# Nanobody design against a Dorea formicigenerans cell wall-binding protein

Target, a cell wall-binding protein from Dorea formicigenerans: MKTGAFWIDRKGYLAEADGSIVNCKNSWYYMKSNQKWYYFDENGSFVADKIINLDSVEYYLSYNGEL

Starting nanobody, numbered sequentially along the chain: QVQLQESGGGLVQAGGSLRLSCAASGNTFKIILMGWYRQAPGKERELVASILRNGATNYADSVKGRFTISRDNAKNTVYLQMNSLKPEDTAVYYCAALDSYNARRYGGGENGYGYWGQGTQVTVSS

Predicted complex (target, then binder):
Amino acid sequence: MKTGAFWIDRKGYLAEADGSIVNCKNSWYYMKSNQKWYYFDENGSFVADKIINLDSVEYYLSYNGEL
Amino acid sequence: QVQLQESGGGLVQAGGSLRLSCAASGNTFKIILMGWYRQAPGKERELVASILRNGATNYADSVKGRFTISRDNAKNTVYLQMNSLKPEDTAVYYCAALDSYNARRYGGGENGYGYWGQGTQVTVSS
């Protein structure tokens, strides 16, 4: 059972502790198991290793996608 | 810099309600996440609830359904509405804020919060 953050073909996936896959687009998600926030793009992939700008506010997402 | 001031703590009987407020002042436009932490005597400080600048929220399992975090962007104030209080909720409650700089440098967890209030005591009697 895969949990946590992982990649398949350049798309970032996030699985909760029960193995369920997060299904979000253009939104923030709080992962309870590690107490971290993630941001999912329009394709449903978590954003990683970049700075994004939302409503004139910059957010840094780490290489693992964590805020 | 940013200053945080909590208010609304006090003594309440089990089953009662309190509303905590955290007013932020100073250079607040860089604040991306605000949260409430609590620490009971002899225990580690724990996250109670947090809210992103856009309004997305999360809650500790122990308070989910009883506590509500909210924000008033015009007042730069974050609230914690605490309902159905239990003796185990007794603690000093701290407001904390994470700016974009500290998030990048230290991460978005507890160690990344660069601004903390002085705390407000909540005591729930049985």

All structures and binding outcomes here are computer predictions, not measurements.

## The binder's CDR2 and CDR3 loops

Problem: Suppose Tyr106→Arg is introduced into the binder's CDR3. What happens to predicted binding?

Solution: Probably very little. Neither version settles into a reliable pose, so trading a ring for a positive charge cannot be judged by contacts. The starting nanobody remains the parent sequence, the best so far and the basis for the next design.

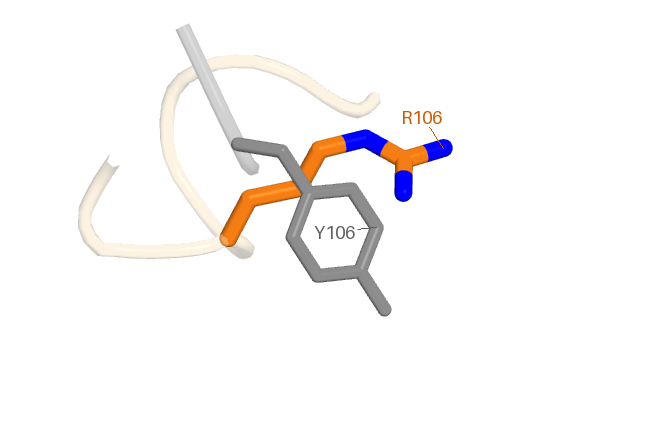
Tyr106→Arg, with no target residue near enough to draw; close-ups show old side chains in gray, new ones in orange and target residues in blue. In every panel, a dashed line is a polar contact in that particular model; the text counts only contacts that most of the models share.

Problem: True or false: Arg53→Lys + Asn54→His + Asn102→Ser + Gly109→Asn changes predicted binding very little.

Solution: True. These CDR2 and CDR3 mutations leave the binder's placement uncertain, and none is kept.

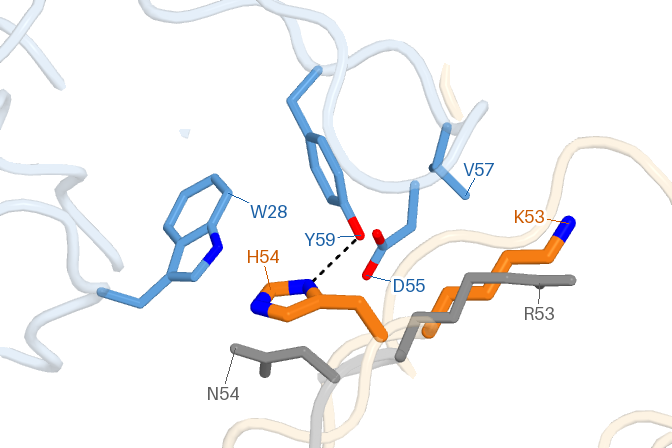
Arg53→Lys and Asn54→His, with target Trp28, Asp55, Val57 and Tyr59.

Problem: What is the verdict on Gly107→Glu in CDR3?

Solution: Beneficial, by prediction, and it joins the parent sequence. A credible pose appears, although Glu107 has no consistent contact with the target. Replacing a flexible glycine may restrict the loop's shape, but the contacts do not establish the cause.

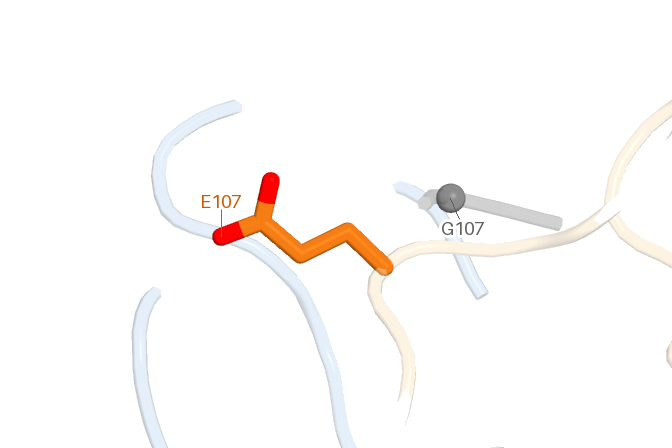
Gly107→Glu, with the old binder laid onto the new pose and no target residue near enough to draw.

Problem: Is the CDR3 variant Asn111→Asp worth pursuing for binding?

Solution: No, it is predicted to bind worse. Asn111 grazes target Lys36, and a negative charge might seem a good match for that lysine. Instead the pose becomes unreliable, for no evident reason, and the parent sequence stands.

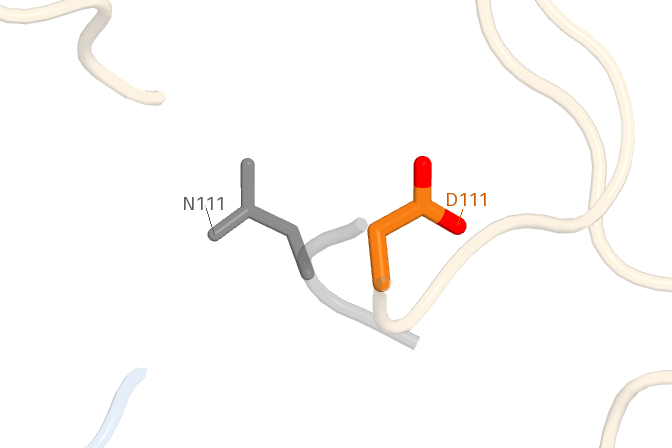
Asn111→Asp, laid onto the earlier pose, with no target residue near enough to draw.

## CDR3 near target Glu58 and Tyr60

Problem: Choose one label for Ala103→Ser + Tyr106→Arg: beneficial, detrimental or neutral.

Solution: Beneficial in the prediction, and both are kept. Ala103 only brushes target Tyr60, whereas serine's hydroxyl hydrogen-bonds to its backbone. Arg106 lies against Tyr60, where the old tyrosine had no lasting contact. Binder Leu47, Asn58 and Asn111 also engage target Gln35, Tyr30 and Lys36, respectively, while binder Lys30 loses a hydrogen bond to target Ser56. Neither mutation is tested alone in this parent sequence, so the credit cannot be divided.

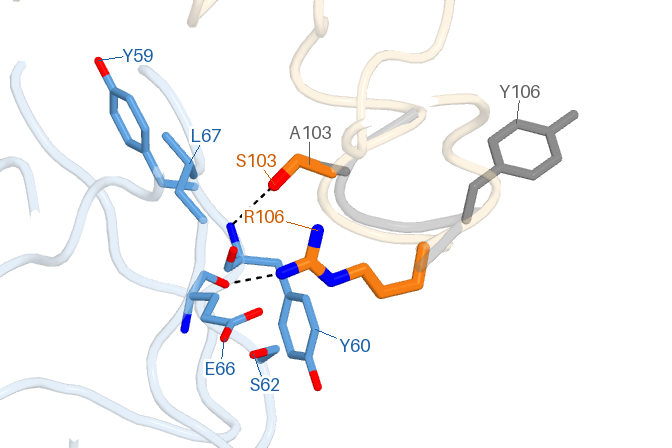
Ala103→Ser and Tyr106→Arg, with target Tyr59, Tyr60, Ser62, Glu66 and Leu67.

Problem: What is Ser100→Met likely to do to binding?

Solution: Likely diminish it, so serine stays. Methionine presses against target Glu58, which serine hardly reaches, but binder Leu47 loses target Gln35. A long nonpolar chain may be a poor neighbour for a carboxylate, or may nudge the binder aside.

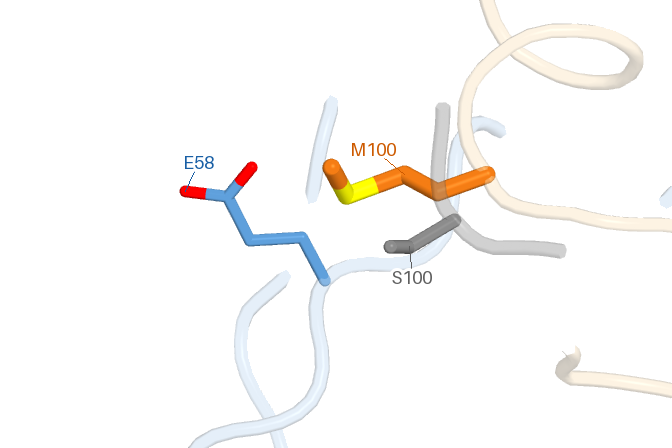
Ser100→Met beside target Glu58.

Problem: Suppose Ser103→Tyr is introduced. How does binding respond?

Solution: It probably weakens, and the mutation is dropped. The ring rests on target Tyr60, but serine's hydrogen bond to that backbone disappears, as does the salt bridge from binder Arg104 to target Glu58. Extra bulk seems a poor exchange for these polar links.

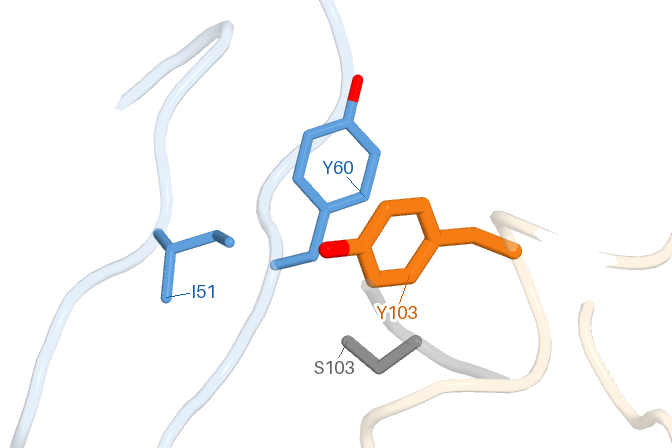
Ser103→Tyr, with target Ile51 and Tyr60 and the old binder laid onto the new pose.

## CDR2 and the far end of CDR3

Problem: True or false: compared with the parent sequence, Asn58→Ser in CDR2 changes binding very little.

Solution: False; predicted binding improves, and Ser58 is kept. Asparagine touches and hydrogen-bonds to target Tyr30. Serine gives up the bond but nestles against both Tyr30 and target Trp37, perhaps because a smaller residue fits these rings better. Binder Ser100 gains a hydrogen bond to the backbone of target Glu58, while binder Asn111 loses its backbone bond to target Lys36.

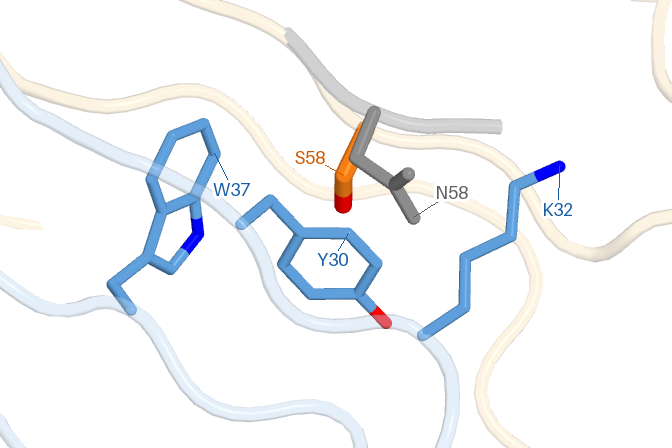
Asn58→Ser, with target Tyr30, Lys32 and Trp37.

Problem: What is the verdict on Gly114→Pro in CDR3?

Solution: Strongly detrimental, by prediction, and it is not kept. Neither residue holds a contact with the target, yet binder Leu98 leaves target Leu67, and binder Ser100 and Ser103 lose their bonds to the target backbone. With the loop's present sequence, proline's rigidity may displace those residues.

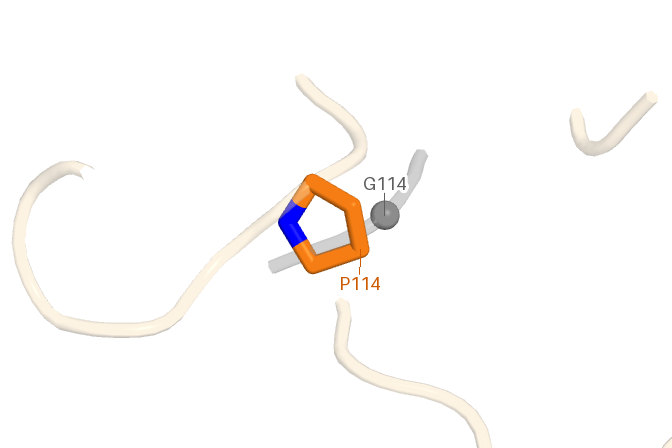
Gly114→Pro, with no target residue near enough to draw.

Problem: Is Asn54→Pro + Asn102→Ser + Asn111→Asp + Gly114→Pro worth pursuing?

Solution: Yes, it is predicted to bind better and becomes the parent sequence. Pro54 skims target Trp28 and Tyr59, where asparagine skimmed only Trp28. Positions 102 and 114 still lack stable contacts. Asp111 and binder Glu110 form backbone hydrogen bonds to target Lys36, while binder Ser58 loses target Trp37. Asp111 and Pro114 each hurt alone in earlier parent sequences, so their effects appear to depend on context, and no single mutation can claim the gain.

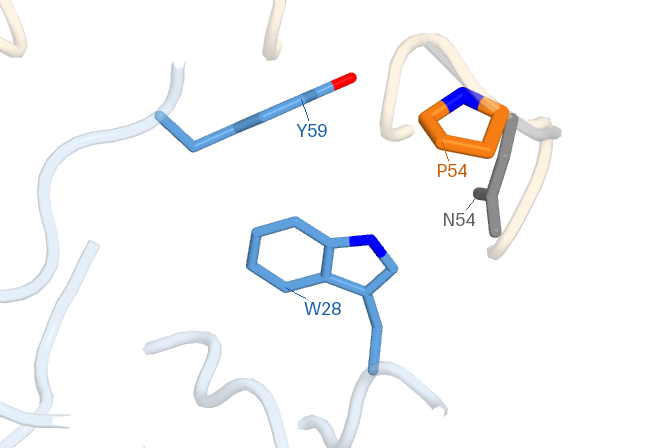
Asn54→Pro, with target Trp28 and Tyr59.

Problem: Choose one label for Ala56→Ser in CDR2: beneficial, detrimental or neutral.

Solution: Neutral, as modelled, so alanine stays. Both small side chains sit against target Trp37, which seems to tolerate the added hydroxyl. Binder Glu110 loses its bond to target Lys36 at no apparent cost.

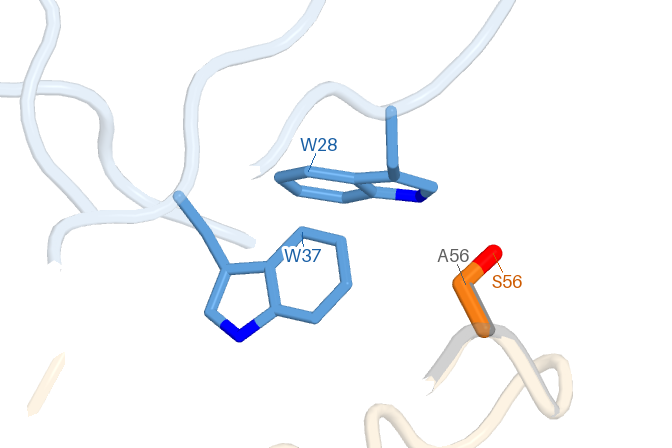
Ala56→Ser, with target Trp28 and Trp37.

## The target's strands and neighbouring loops

Problem: What is Leu98→Ile + Arg104→Lys in CDR3 likely to do to binding?

Solution: Likely almost nothing, and the parent sequence is unchanged. Isoleucine meets target Leu67 more lightly than leucine does, and the Glu110 bond lapses again. Lysine, however, preserves arginine's packing on target Ile51 and its salt bridge with target Glu58, suggesting that either long, positive side chain serves.

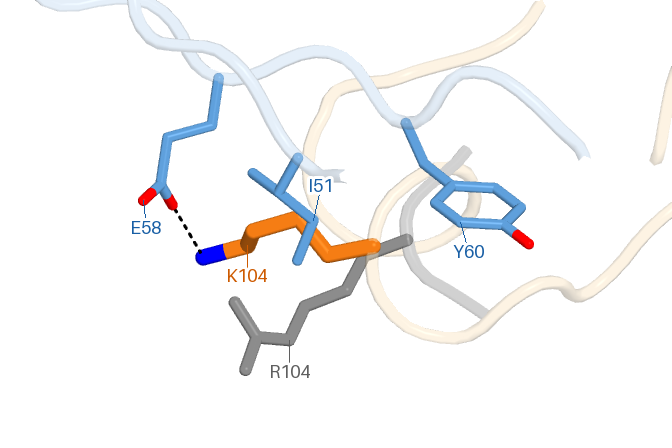
Arg104→Lys, with target Ile51, Glu58 and Tyr60.

Problem: Suppose Pro54→Gly + Ser58→Asn + Arg106→Gly + Gly109→Asn is introduced. What happens to binding?

Solution: It probably weakens, so all are discarded. Gly106 forfeits arginine's packing on target Tyr60 and Tyr63 and its hydrogen bond to Tyr63. Gly54 loses proline's light contacts, and position 109 remains unengaged. Asn58 hydrogen-bonds to target Tyr30 and Lys32, but binder Lys64 approaches the like charge of Lys32, and both backbone bonds to target Lys36 vanish. Losing arginine is a plausible cause, though it is not isolated.

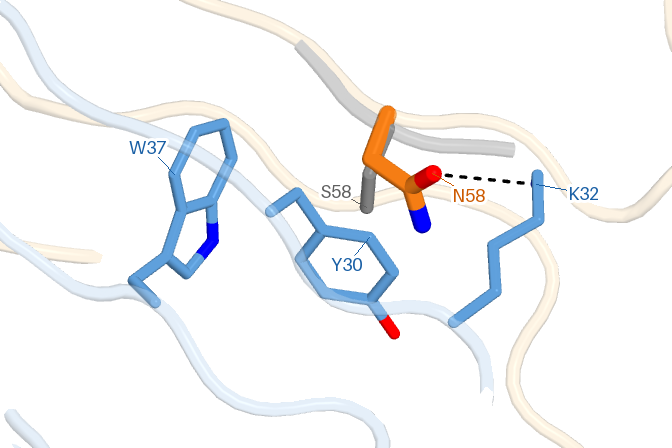
Ser58→Asn, with target Tyr30, Lys32 and Trp37.

Problem: True or false: Ser103→Ile + Glu110→Asp changes binding very little.

Solution: False; predicted binding deteriorates, and neither is kept. Isoleucine trades serine's hydrogen bond for packing on target Tyr59 and Tyr60. Binder residues 110 and 111 release target Lys36, and binder Leu98 and Arg104 slip off target Leu67 and Ile51. A new contact between binder Asp61 and target Lys32 evidently does not compensate.

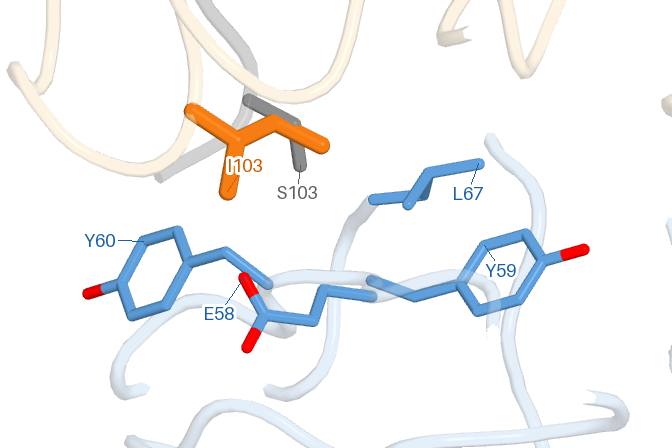
Ser103→Ile, with target Glu58, Tyr59, Tyr60 and Leu67.

Problem: What is the verdict on Arg53→Asn in CDR2?

Solution: Detrimental, by prediction, so arginine stays. Its long side chain lies against target Val57, while the shorter asparagine hydrogen-bonds to target Tyr59 instead. Covering the nonpolar valine may be worth more than that bond.

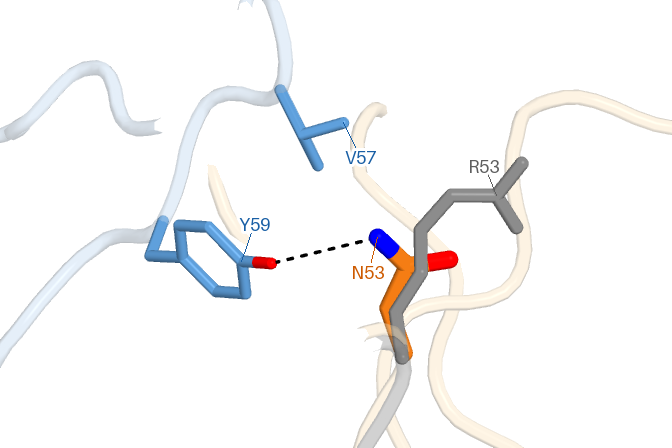
Arg53→Asn, with target Val57 and Tyr59.

Problem: Is the Ser103→Val variant worth pursuing?

Solution: No, it is expected to bind worse and is set aside. Valine touches target Tyr59 and Tyr60 but has no hydroxyl for the Tyr60 backbone. Binder Arg104 loses target Ile51, and both backbone bonds to target Lys36 go. Together with tyrosine and isoleucine, this suggests that position 103 needs a small hydrogen-bonding side chain.

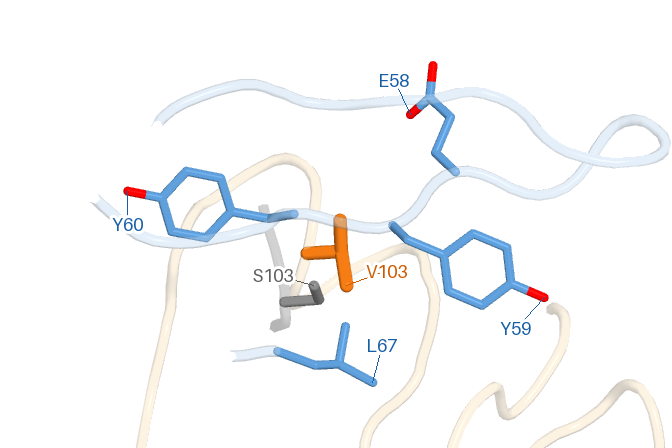
Ser103→Val, with target Glu58, Tyr59, Tyr60 and Leu67.

Problem: Choose one label for Leu52→Gly + Ser100→Leu + Arg104→Pro + Gly112→Lys: beneficial, detrimental or neutral.

Solution: Severely detrimental in the prediction, with no dependable pose left, so the parent sequence stands. The mutations remove the leucine that lies on target Trp28 and Trp37 and the arginine that pairs with target Glu58. They also put a nonpolar chain near Glu58 and a positive charge near target Lys36. Any of these could contribute.

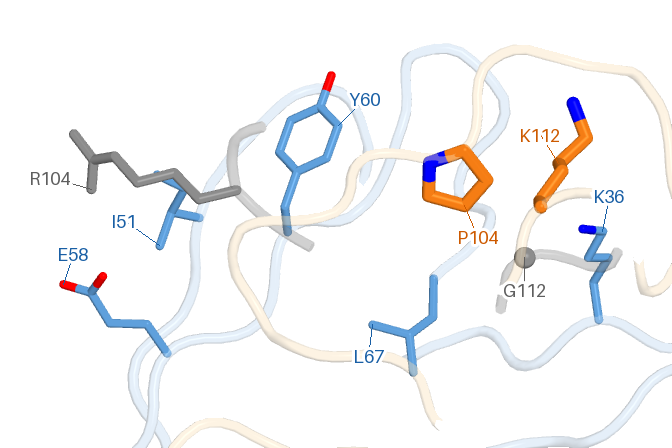
Arg104→Pro and Gly112→Lys, laid onto the earlier pose, with target Lys36, Ile51, Glu58, Tyr60 and Leu67.

Problem: What is Leu52→Phe + Arg106→His likely to do to binding?

Solution: Likely diminish it sharply, and neither is kept. Again no trustworthy pose remains. Phenylalanine may crowd the target tryptophans that leucine fits against, and histidine may be too short to replace arginine at target Tyr60 and Tyr63. This design cannot separate the two effects.

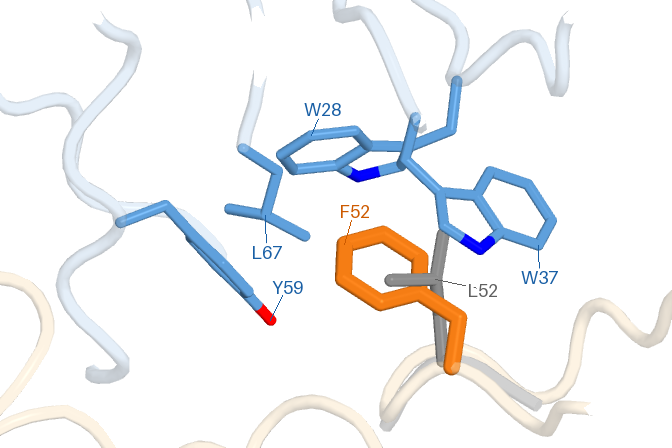
Leu52→Phe, with target Trp28, Trp37, Tyr59 and Leu67.

Problem: Suppose Ile32→Leu is introduced into CDR1. What happens to binding?

Solution: Probably little changes, and isoleucine stays. Both isomers rest on target Tyr59, which seems to accept either nonpolar shape.

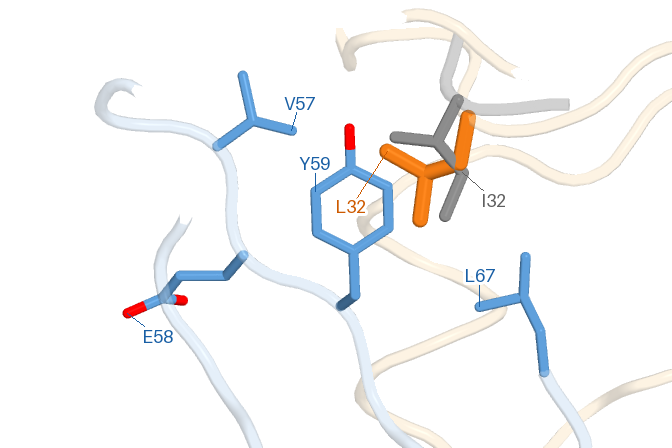
Ile32→Leu, with target Val57, Glu58, Tyr59 and Leu67.

## The whole interface

The best design carries Asn54→Pro + Asn58→Ser + Asn102→Ser + Ala103→Ser + Tyr106→Arg + Gly107→Glu + Asn111→Asp + Gly114→Pro. It is predicted to bind far better than the starting nanobody, with moderate confidence in the modelled interface.

Final sequence: QVQLQESGGGLVQAGGSLRLSCAASGNTFKIILMGWYRQAPGKERELVASILRPGATSYADSVKGRFTISRDNAKNTVYLQMNSLKPEDTAVYYCAALDSYSSRRREGGEDGYPYWGQGTQVTVSS

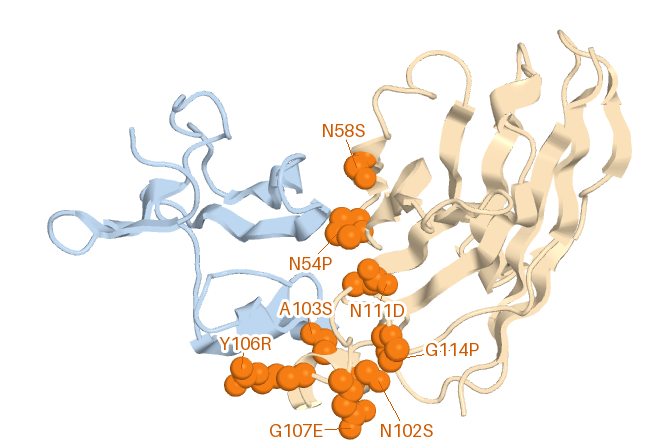
The final complex, with the target in pale blue, the binder in pale orange and side chains that differ from the start as orange spheres.

The predictions favor covering the target's aromatic and nonpolar surface with modestly sized side chains. Binder Leu52 lies on target Trp28 and Trp37, Leu33 on Trp37 and Leu67, Leu98 on Leu67, Leu47 on Tyr30, and isoleucine or leucine at 32 on Tyr59. Small residues suit binder positions 56 and 58, beside target Trp37 and Tyr30.

They also favor well-placed polar groups: serine at binder 103 for the target's Tyr60 backbone, arginine or lysine at 104 for Glu58, and arginine at 106 for Tyr60 and Tyr63. Binder Arg53 and Lys30 cover target Val57. Binder Ser50 hydrogen-bonds to target Trp37, Asp61 pairs with target Lys32, and the backbone at 110 and 111 holds target Lys36, although the bond from 110 appears dispensable.

The predictions argue against larger or nonpolar replacements for binder Ser103, methionine at 100, asparagine at 53, and combinations that replace Leu52 or remove Arg106. Mutations that can reshape CDR3, such as proline at 114, are best judged within the full sequence that will carry them.